User: A lysine and several arginines border a strip of leucines on the target, a chorismate mutase from unclassified Gemmatimonadota. How does this 64-residue minibinder meet that surface?

Target: MAHSPLSRPLSTPSARQIEHCRAEIDHVDRVLVRLLNLRARLALKVAGLKRGAGLPLHAPGREREVLRNVTEANPGPLDRAAVAKLFRLAIRESRRLEENDKGGGRSART

Starting binder: SEEEEEDEEIRREILEIIREMIEGFFSHYRYRIENGLITDEELREKLRQLLKRIRGLLKIAENL

Modelled complex:
């Protein structure tokens, strides 16, 4: 049963505004994907520098420092918990990438 | 060298990010300007914010 007094409008002013916002979200998502990959490339560079200097790849407290930085920089509307959740995933995926950089082993040997 | 190739990829990706940000900025604000949804002062402030972010990205590329 239709609720509209009109025969189901397919392209109302609100529908066009929604489509426009979705297109803007799609663009933002393309930038976000590129920024996540830039972050991953910088993480790989740091991992390489640590290997060359004989430093451990995983420093205790770095994840906590990153989470503090991003939650403090967060203007909203996402809350602190949401931002922290997203960055924990980004850190996790960067670590997987760093561990697979050599191509053979599944885990660090030292 | 492998390090030079890695740095070149980082620079290239930074340029692509900047291009996407600029394209999105003009696409978004053209609509708002054409429909009277933004003042000159608001637009100037949004442009200032965009340029600040671009400067930050360029600084990463400079420090490679």
């Amino acid at each position: 049963m239709a609720h509209s007094p009109l025969s189901r409008p397919l392209s109302t002013p609100s529908a066009r505004q929604i489509e426009h916002c979705r297109a803007e979200i799609d663009h933002v998502d393309r930038v976000l994907v590129r920024l996540l990959n830039l972050r991953a490339r910088l993480a790989l560079k740091v991992a390489g520098l640590k290997r060359g200097a004989g430093l451990p790849l995983h420093a205790p407290g770095r994840e906590r420092e990153v989470l503090r930085n991003v939650t403090e920089a967060n203007p909203g509307p996402l809350d602190r918990a949401a931002v922290a959740k997203l960055f924990r995933l980004a850190i996790r995926e960067s670590r997987r990438l760093e561990e697979n950089d050599k191509g053979g082993g599944r885990s660090a040997r030292t | 060298s492998e390090e030079e190739e890695e740095d070149e990829e980082i620079r290239r990706e930074i340029l692509e990010i900047i291009r996407e940000m600029i394209e999105g900025f003009f696409s978004h604000y053209r609509y708002r300007i054409e429909n009277g949804l933004i003042t000159d002062e608001e637009l100037r402030e949004k442009l200032r914010q965009l340029l600040k972010r671009i400067r930050g990205l360029l600084k990463i590329a400079e420090n490679l």

Reply: Its first helix runs from target Lys45 to His20, setting isoleucines against the leucines and acidic side chains beside the basic ones. Every structure and effect on binding here is a computed estimate, presumably reasonable but never measured. The starting design is our first incumbent, the best design so far, on which each mutant is built.

User: What do E6K, D7S and E16D do? Binder Glu6 and Asp7 hold target Lys45, and binder Glu16 rests against target Arg34.

Reply: The mutant is a poorer predicted binder, and it cannot be placed reliably. Removing Asp7's salt bridge while adding a positive charge probably suits this basic patch badly.

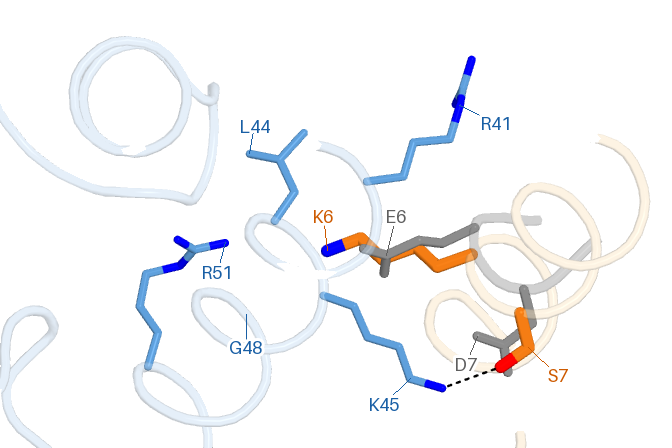
E6K and D7S, with old side chains gray, new ones orange, and target residues including Arg41 and Lys45 blue. Dashes in these pictures mark polar contacts in a single prediction; a bond that most other predictions lack is treated as absent in the text.

User: And D7P, E13S and I60N? Binder Asp7 and Glu13 pair with target Lys45 and Arg34, while Ile60, on the binder's second helix, touches target Leu42.

Reply: The modelled interaction gets weaker, with no dependable pose. Lost charge pairs, a proline in the helix and a polar group facing leucine could each contribute.

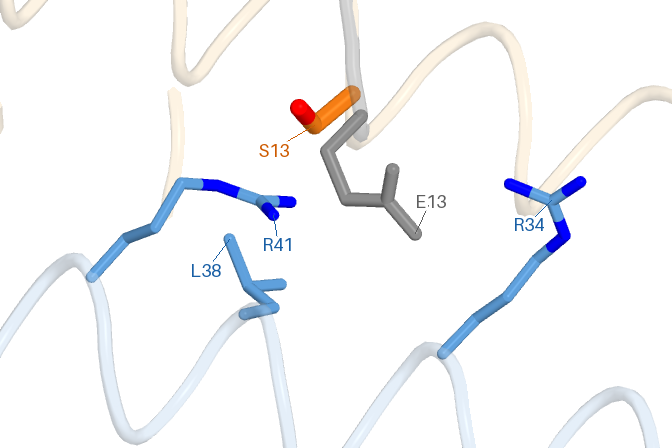
E13S beside target Arg34, Leu38 and Arg41.

User: What about E6L, I17K and H28N? Binder Glu6 meets target Lys45, Ile17 lies against target Arg34, Leu35 and Leu38, and His28 hydrogen-bonds to target Glu24.

Reply: This scores below the incumbent, and its position is uncertain. I17K is a plausible cause, since it puts a positive charge among leucines and beside an arginine.

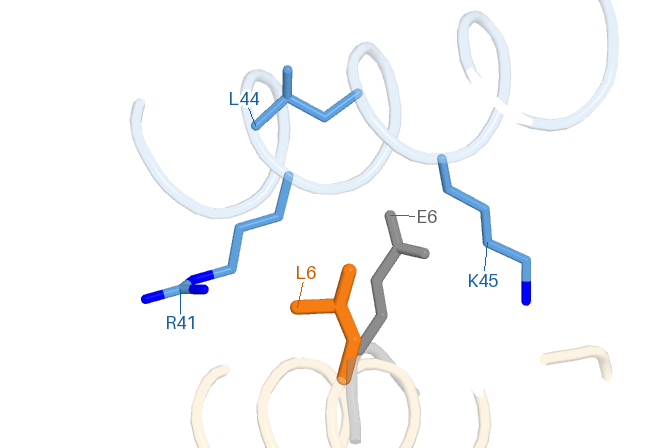
E6L, laid onto the incumbent's pose, with target Arg41, Leu44 and Lys45.

User: Binder Ile10 touches target Arg41 and Leu42, and binder Ile60 shares that leucine. How do I10Y and I60Y fare?

Reply: They are predicted to diminish binding. No clear arrangement emerges, but the tyrosines may be too bulky for the space around target Leu42.

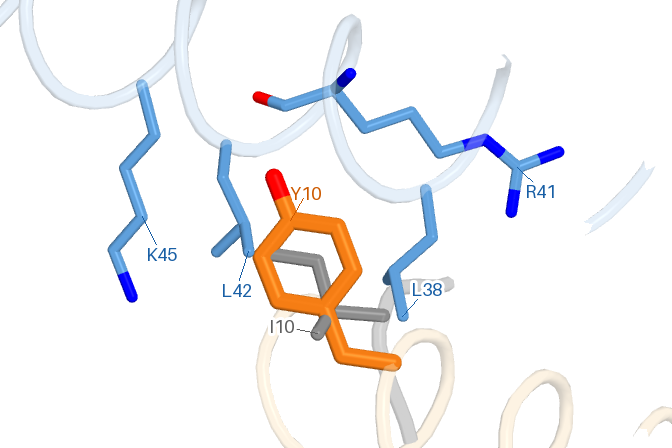
I10Y among target Leu38, Arg41, Leu42 and Lys45.

User: What happens with E2W, E6L and H28F? Binder Glu2 has no lasting contact, Glu6 hydrogen-bonds to the backbone of target Lys45, and His28 to target Glu24.

Reply: The modelled interaction gets much stronger, and this becomes the incumbent. Trp2 covers target Gly48 and Leu49, Leu6 nestles against target Arg41, Leu44 and Lys45, and Phe28 lies on target Glu24 and His27. Binder Glu3 also reaches target Lys45, and binder Arg32 pairs with target Glu24. Extending nonpolar contact at both ends of the helix likely helps, though no single replacement can take the credit.

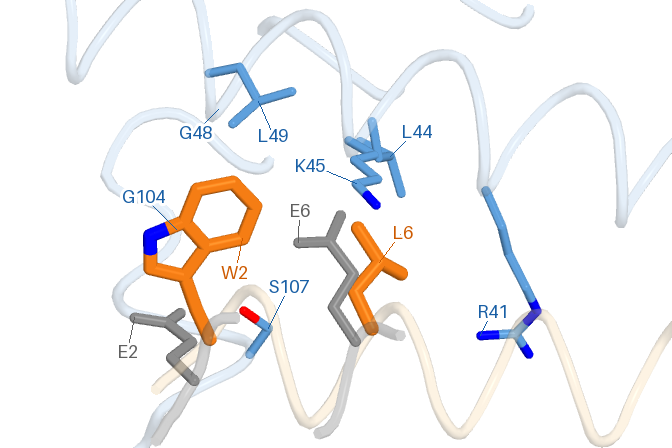
E2W and E6L with target Arg41, Leu44, Lys45, Gly48 and Leu49.

User: How about E13L and Y31F? Binder Glu13 bridges to target Arg34 and touches Leu38, while binder Tyr31 leans on target His20.

Reply: The result is a far poorer predicted binder without a trustworthy pose. Losing the salt bridge may be responsible, although the tyrosine's hydroxyl disappears too.

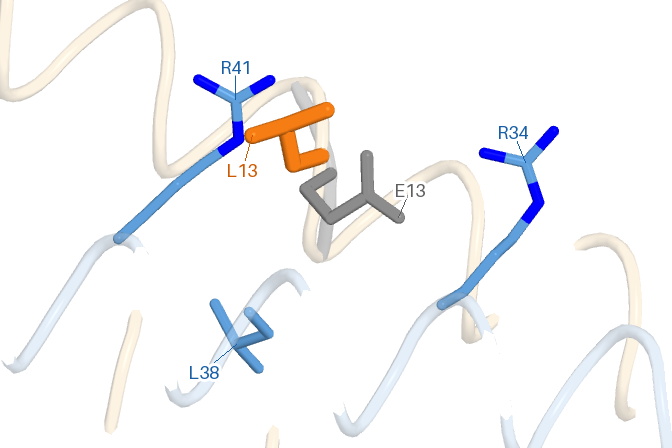
E13L, laid onto the incumbent's pose, with target Arg34, Leu38 and Arg41.

User: And D7N, E9D and Y31R? The old acids pair with target Lys45 and Arg41 respectively, and the tyrosine meets target His20.

Reply: That mutant scores below the incumbent. Asn7 offers target Lys45 only a hydrogen bond, Asp9 keeps its salt bridge but no longer lies along target Arg41, and Arg31 just grazes target His20. These thinner contacts probably add up.

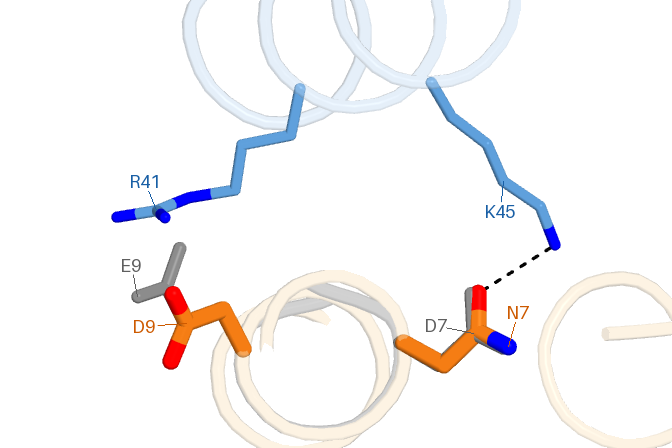
E9D and D7N next to target Arg41 and Lys45.

User: Binder Phe28 sits against target Glu24 and His27. What does F28Y do alone?

Reply: It is predicted to diminish binding. The ring keeps target Glu24 but leaves His27, as do binder Glu20 and Gly24. Since only a hydroxyl is added, this spot seems to prefer a wholly nonpolar ring.

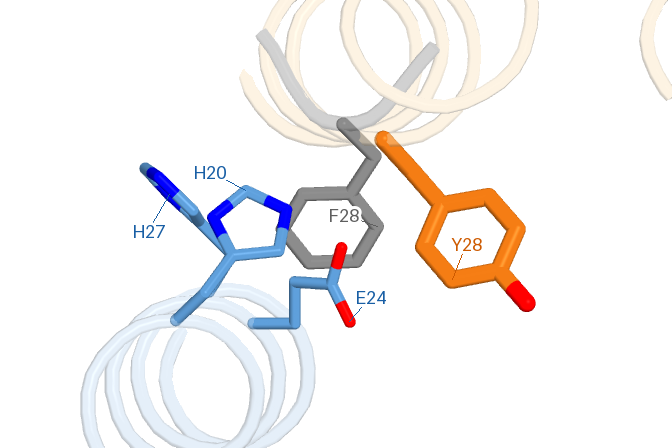
F28Y with target His20, Glu24 and His27.

User: What of E16V, I17V and E20T? Binder Glu16 and Ile17 touch target Arg34, the isoleucine also meeting Leu35 and Leu38. Binder Glu20 contacts target His27 and pairs with Arg30 and Arg34.

Reply: The modelled interaction gets much weaker, leaving no reliable placement. The middle of the helix presumably suffers from losing both negative charge and nonpolar bulk.

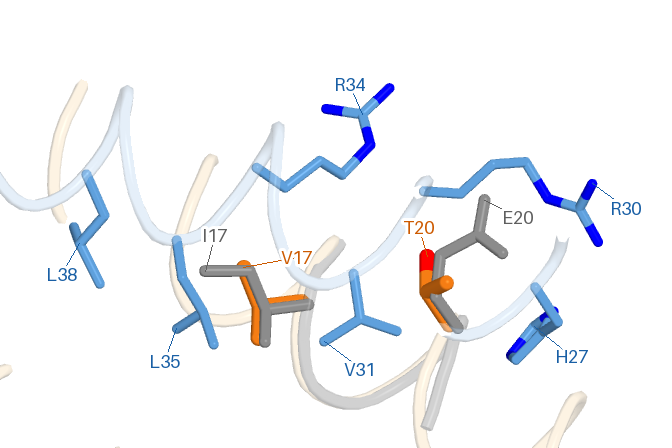
E20T and I17V near target His27, Arg30, Arg34, Leu35 and Leu38.

User: Consider D7I, E16D and E23K. Binder Asp7 pairs with target Lys45, Glu16 rests on target Arg34, and Glu23 skims target His27.

Reply: This scores far below the incumbent. Asp16 gains a salt bridge to target Arg34, but Ile7 touches target Lys45 without balancing its charge, and binder Glu3 loses its contact there. Lys23 finds no steady partner. A less acidic binder may match this basic surface less well.

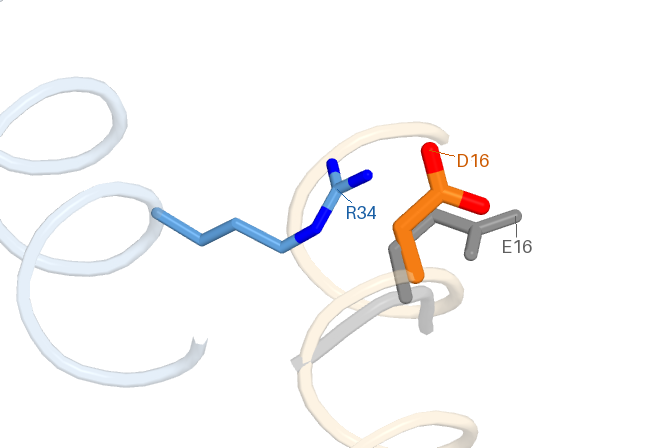
E16D beside target Arg34.

User: What follows from W2M, I14V and G24T? Binder Trp2 covers target Gly48 and Leu49, Ile14 touches target Leu38, and Gly24's backbone hydrogen-bonds to target His27.

Reply: They make a poorer predicted binder. Val14 still reaches target Leu38 and Thr24 rests on target His27, but Met2 only brushes target Gly104. The missing broad ring is a reasonable suspect.

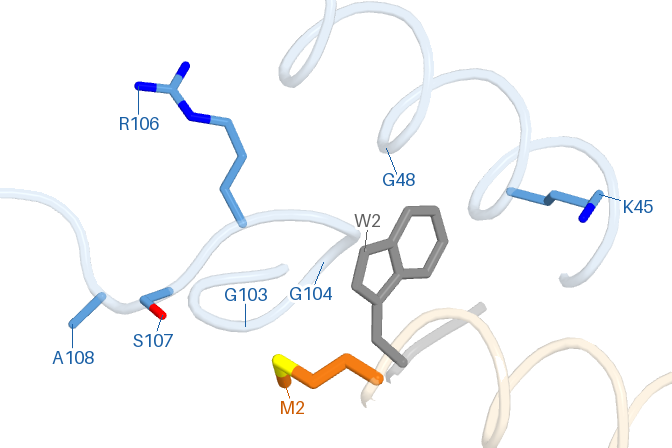
W2M with target Lys45, Gly48, Gly104 and nearby residues.

User: And L6D, M21L and F28N? Binder Leu6 contacts target Arg41, Leu44 and Lys45, Met21 meets target Val31, and Phe28 covers target Glu24 and His27.

Reply: Binding is predicted to diminish sharply. Leu21 keeps target Val31, but Asp6 turns to target Arg106, Asn28 hydrogen-bonds to target His20 and Glu24, and binder Trp2 loses its seat. The new polar links apparently cannot make up for the lost nonpolar contact.

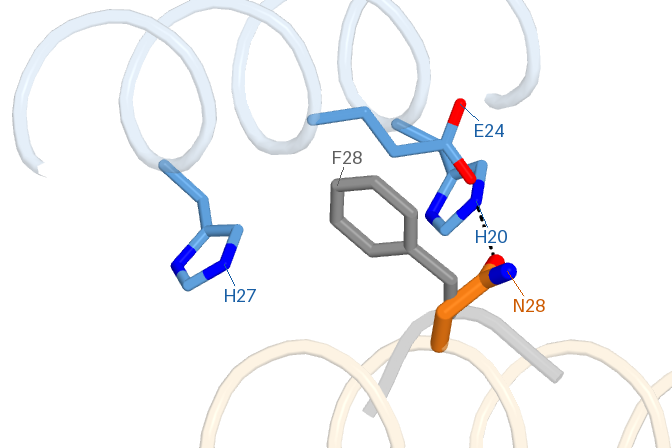
F28N with target His20, Glu24 and His27.

User: Binder Arg12 has no steady partner, and Ser27 hardly reaches target His20. What do R12E and S27K do?

Reply: They are predicted to boost binding, and both pass into the new incumbent. Neither new residue holds the target, so contacts do not explain the gain. Binder Glu20 and Gly24 even lose some contact with target His27, which suggests those particular contacts are dispensable.

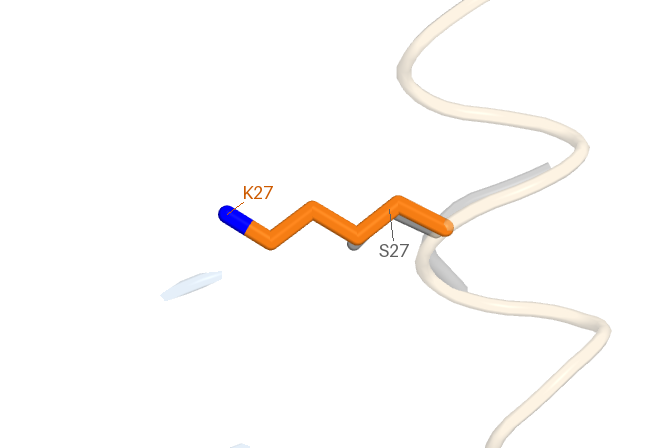
S27K, with no target residue close enough to draw.

User: How do E3F, I10M and Y31S fare? Binder Glu3 pairs with target Lys45, Ile10 lies on target Arg41 and Leu42, and Tyr31 on target His20.

Reply: The mutant scores far below the incumbent and has no convincing pose. It gives up a salt bridge, a branched side chain and a ring together, and any of these might matter.

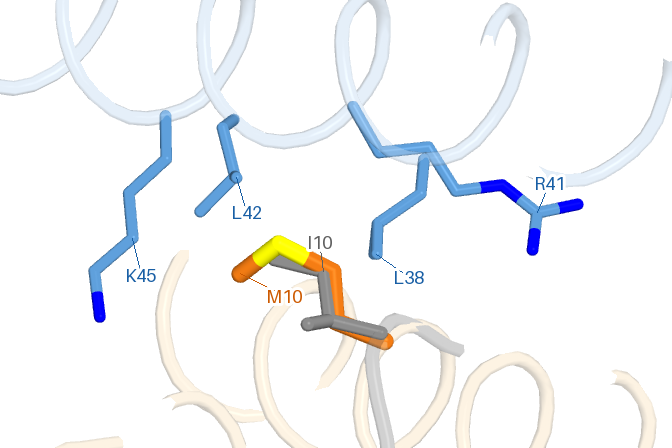
I10M among target Leu38, Arg41, Leu42 and Lys45.

User: What about W2E, L6I and F28N? Binder Trp2 covers target Gly48 and Leu49, Leu6 meets target Arg41, Leu44 and Lys45, and Phe28 spans target Ala23, Glu24 and His27.

Reply: The modelled interaction gets far weaker. Glu2 merely grazes target Ser107, Ile6 retains only target Lys45, and Asn28 hydrogen-bonds to target His20 and Glu24 while leaving Ala23 and His27. Reduced nonpolar coverage at both ends is the likely cost.

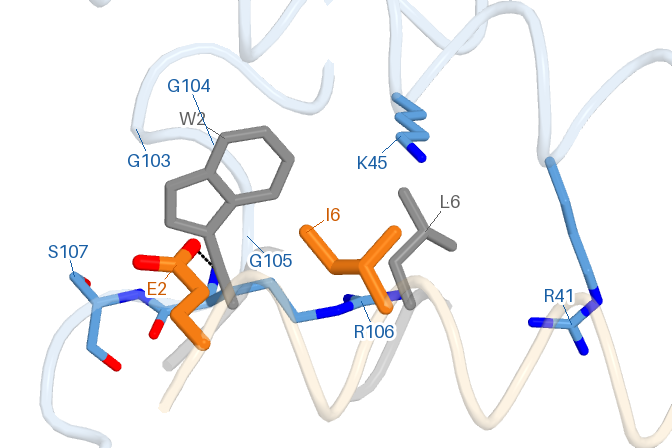
W2E and L6I with target Arg41, Lys45 and Gly103 through Ser107.

User: Binder Tyr29 makes no lasting target contact. What does Y29S do?

Reply: It gives a better predicted binder, which becomes the incumbent. Ser29 makes no steady contact either, although the distant binder Trp2 now touches target Gly105. The contacts offer no clear reason, so the effect may be indirect.

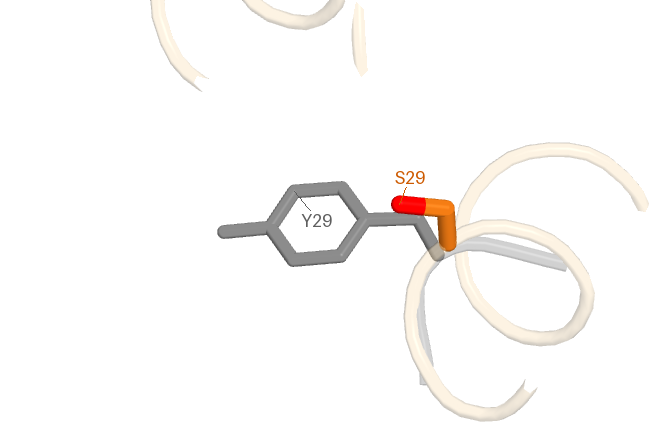
Y29S, with no target residue near enough to show.

User: And W2E, E23K and R53Q? Binder Trp2 lies against target Gly48, Gly104 and Gly105, while binder Glu23 and Arg53 have no steady partners.

Reply: This scores below the incumbent. Glu2 scarcely reaches target Arg109, and the other new residues stay off the interface. Glycines leave backbone exposed for a flat ring to cover, so losing tryptophan plausibly matters.

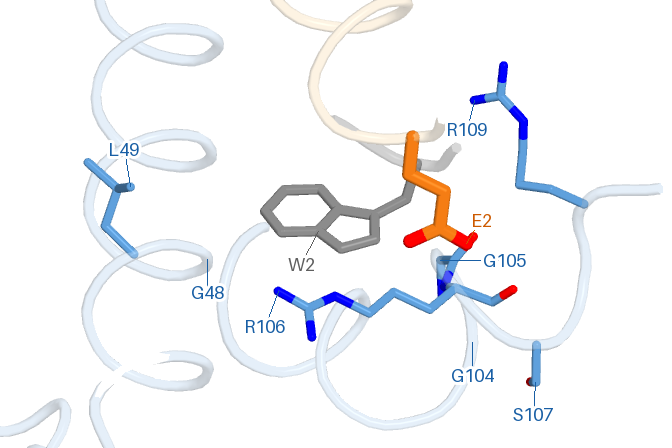
W2E near target Gly48, Leu49, Gly104, Gly105 and Arg109.

User: What comes of E13W and Y31N? Binder Glu13 pairs with target Arg34 and Arg41 and touches Leu38, and binder Tyr31 meets target His20.

Reply: The mutant is a much poorer predicted binder. Trp13 spreads over target Arg34, Asn37, Leu38 and Arg41, and Asn31 still touches target His20. However, Glu13's salt bridges are gone, and binder Glu3 releases target Lys45. Charge pairing may be worth more here than broad contact, though Y31N could share the blame.

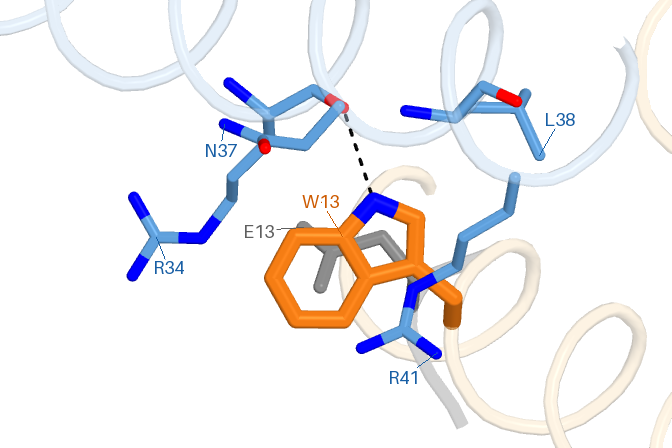
E13W with target Arg34, Asn37, Leu38 and Arg41.

User: Which design comes out best overall?

Reply: The one carrying E2W, E6L, R12E, S27K, H28F and Y29S, a far better predicted binder than the start, with a confidently modelled interface.

Final binder: SWEEELDEEIREEILEIIREMIEGFFKFSRYRIENGLITDEELREKLRQLLKRIRGLLKIAENL

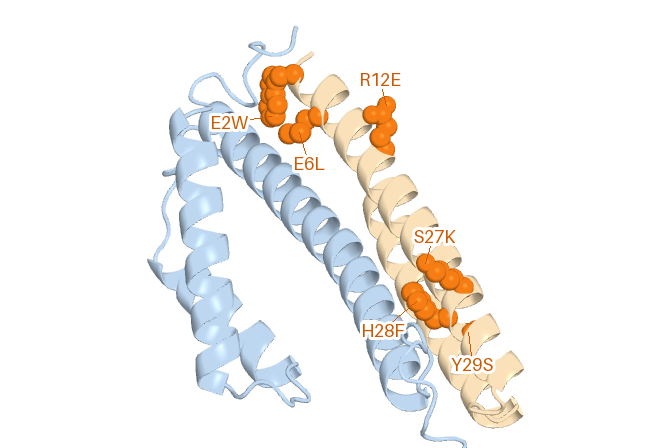
The final complex, with the target pale blue, the binder pale orange and side chains that differ from the start as orange spheres.

User: So what does this target want from a binder?

Reply: The predictions favor a long helix with a nonpolar stripe edged by acids. Binder Ile10, Ile14, Ile17 and Met21, helped by Ile60, cover target Leu42, Leu38, Leu35 and Val31. Binder Trp2 and Leu6 extend the stripe toward the target's glycines and Leu44, and binder Phe28 extends it toward target His27. Those three are favored as a group, with phenylalanine also preferred to tyrosine in a direct comparison.

Along the edges, binder Glu3 and Asp7 pair with target Lys45, while binder Glu9, Glu13 and Glu20 engage target Arg41, Arg34 and Arg30. At the far end, binder Tyr31 meets target His20 and binder Arg32 pairs with target Glu24. Positions outside the interface can matter too, as Ser29 shows.

The predictions disfavor removing the acids at binder positions 7, 13 and 20, putting charge or bulky rings into the isoleucine stripe, and making positions 2, 6 and 28 polar. Most of that evidence comes from combined replacements, so the overall pattern is firmer than the verdict on any one position.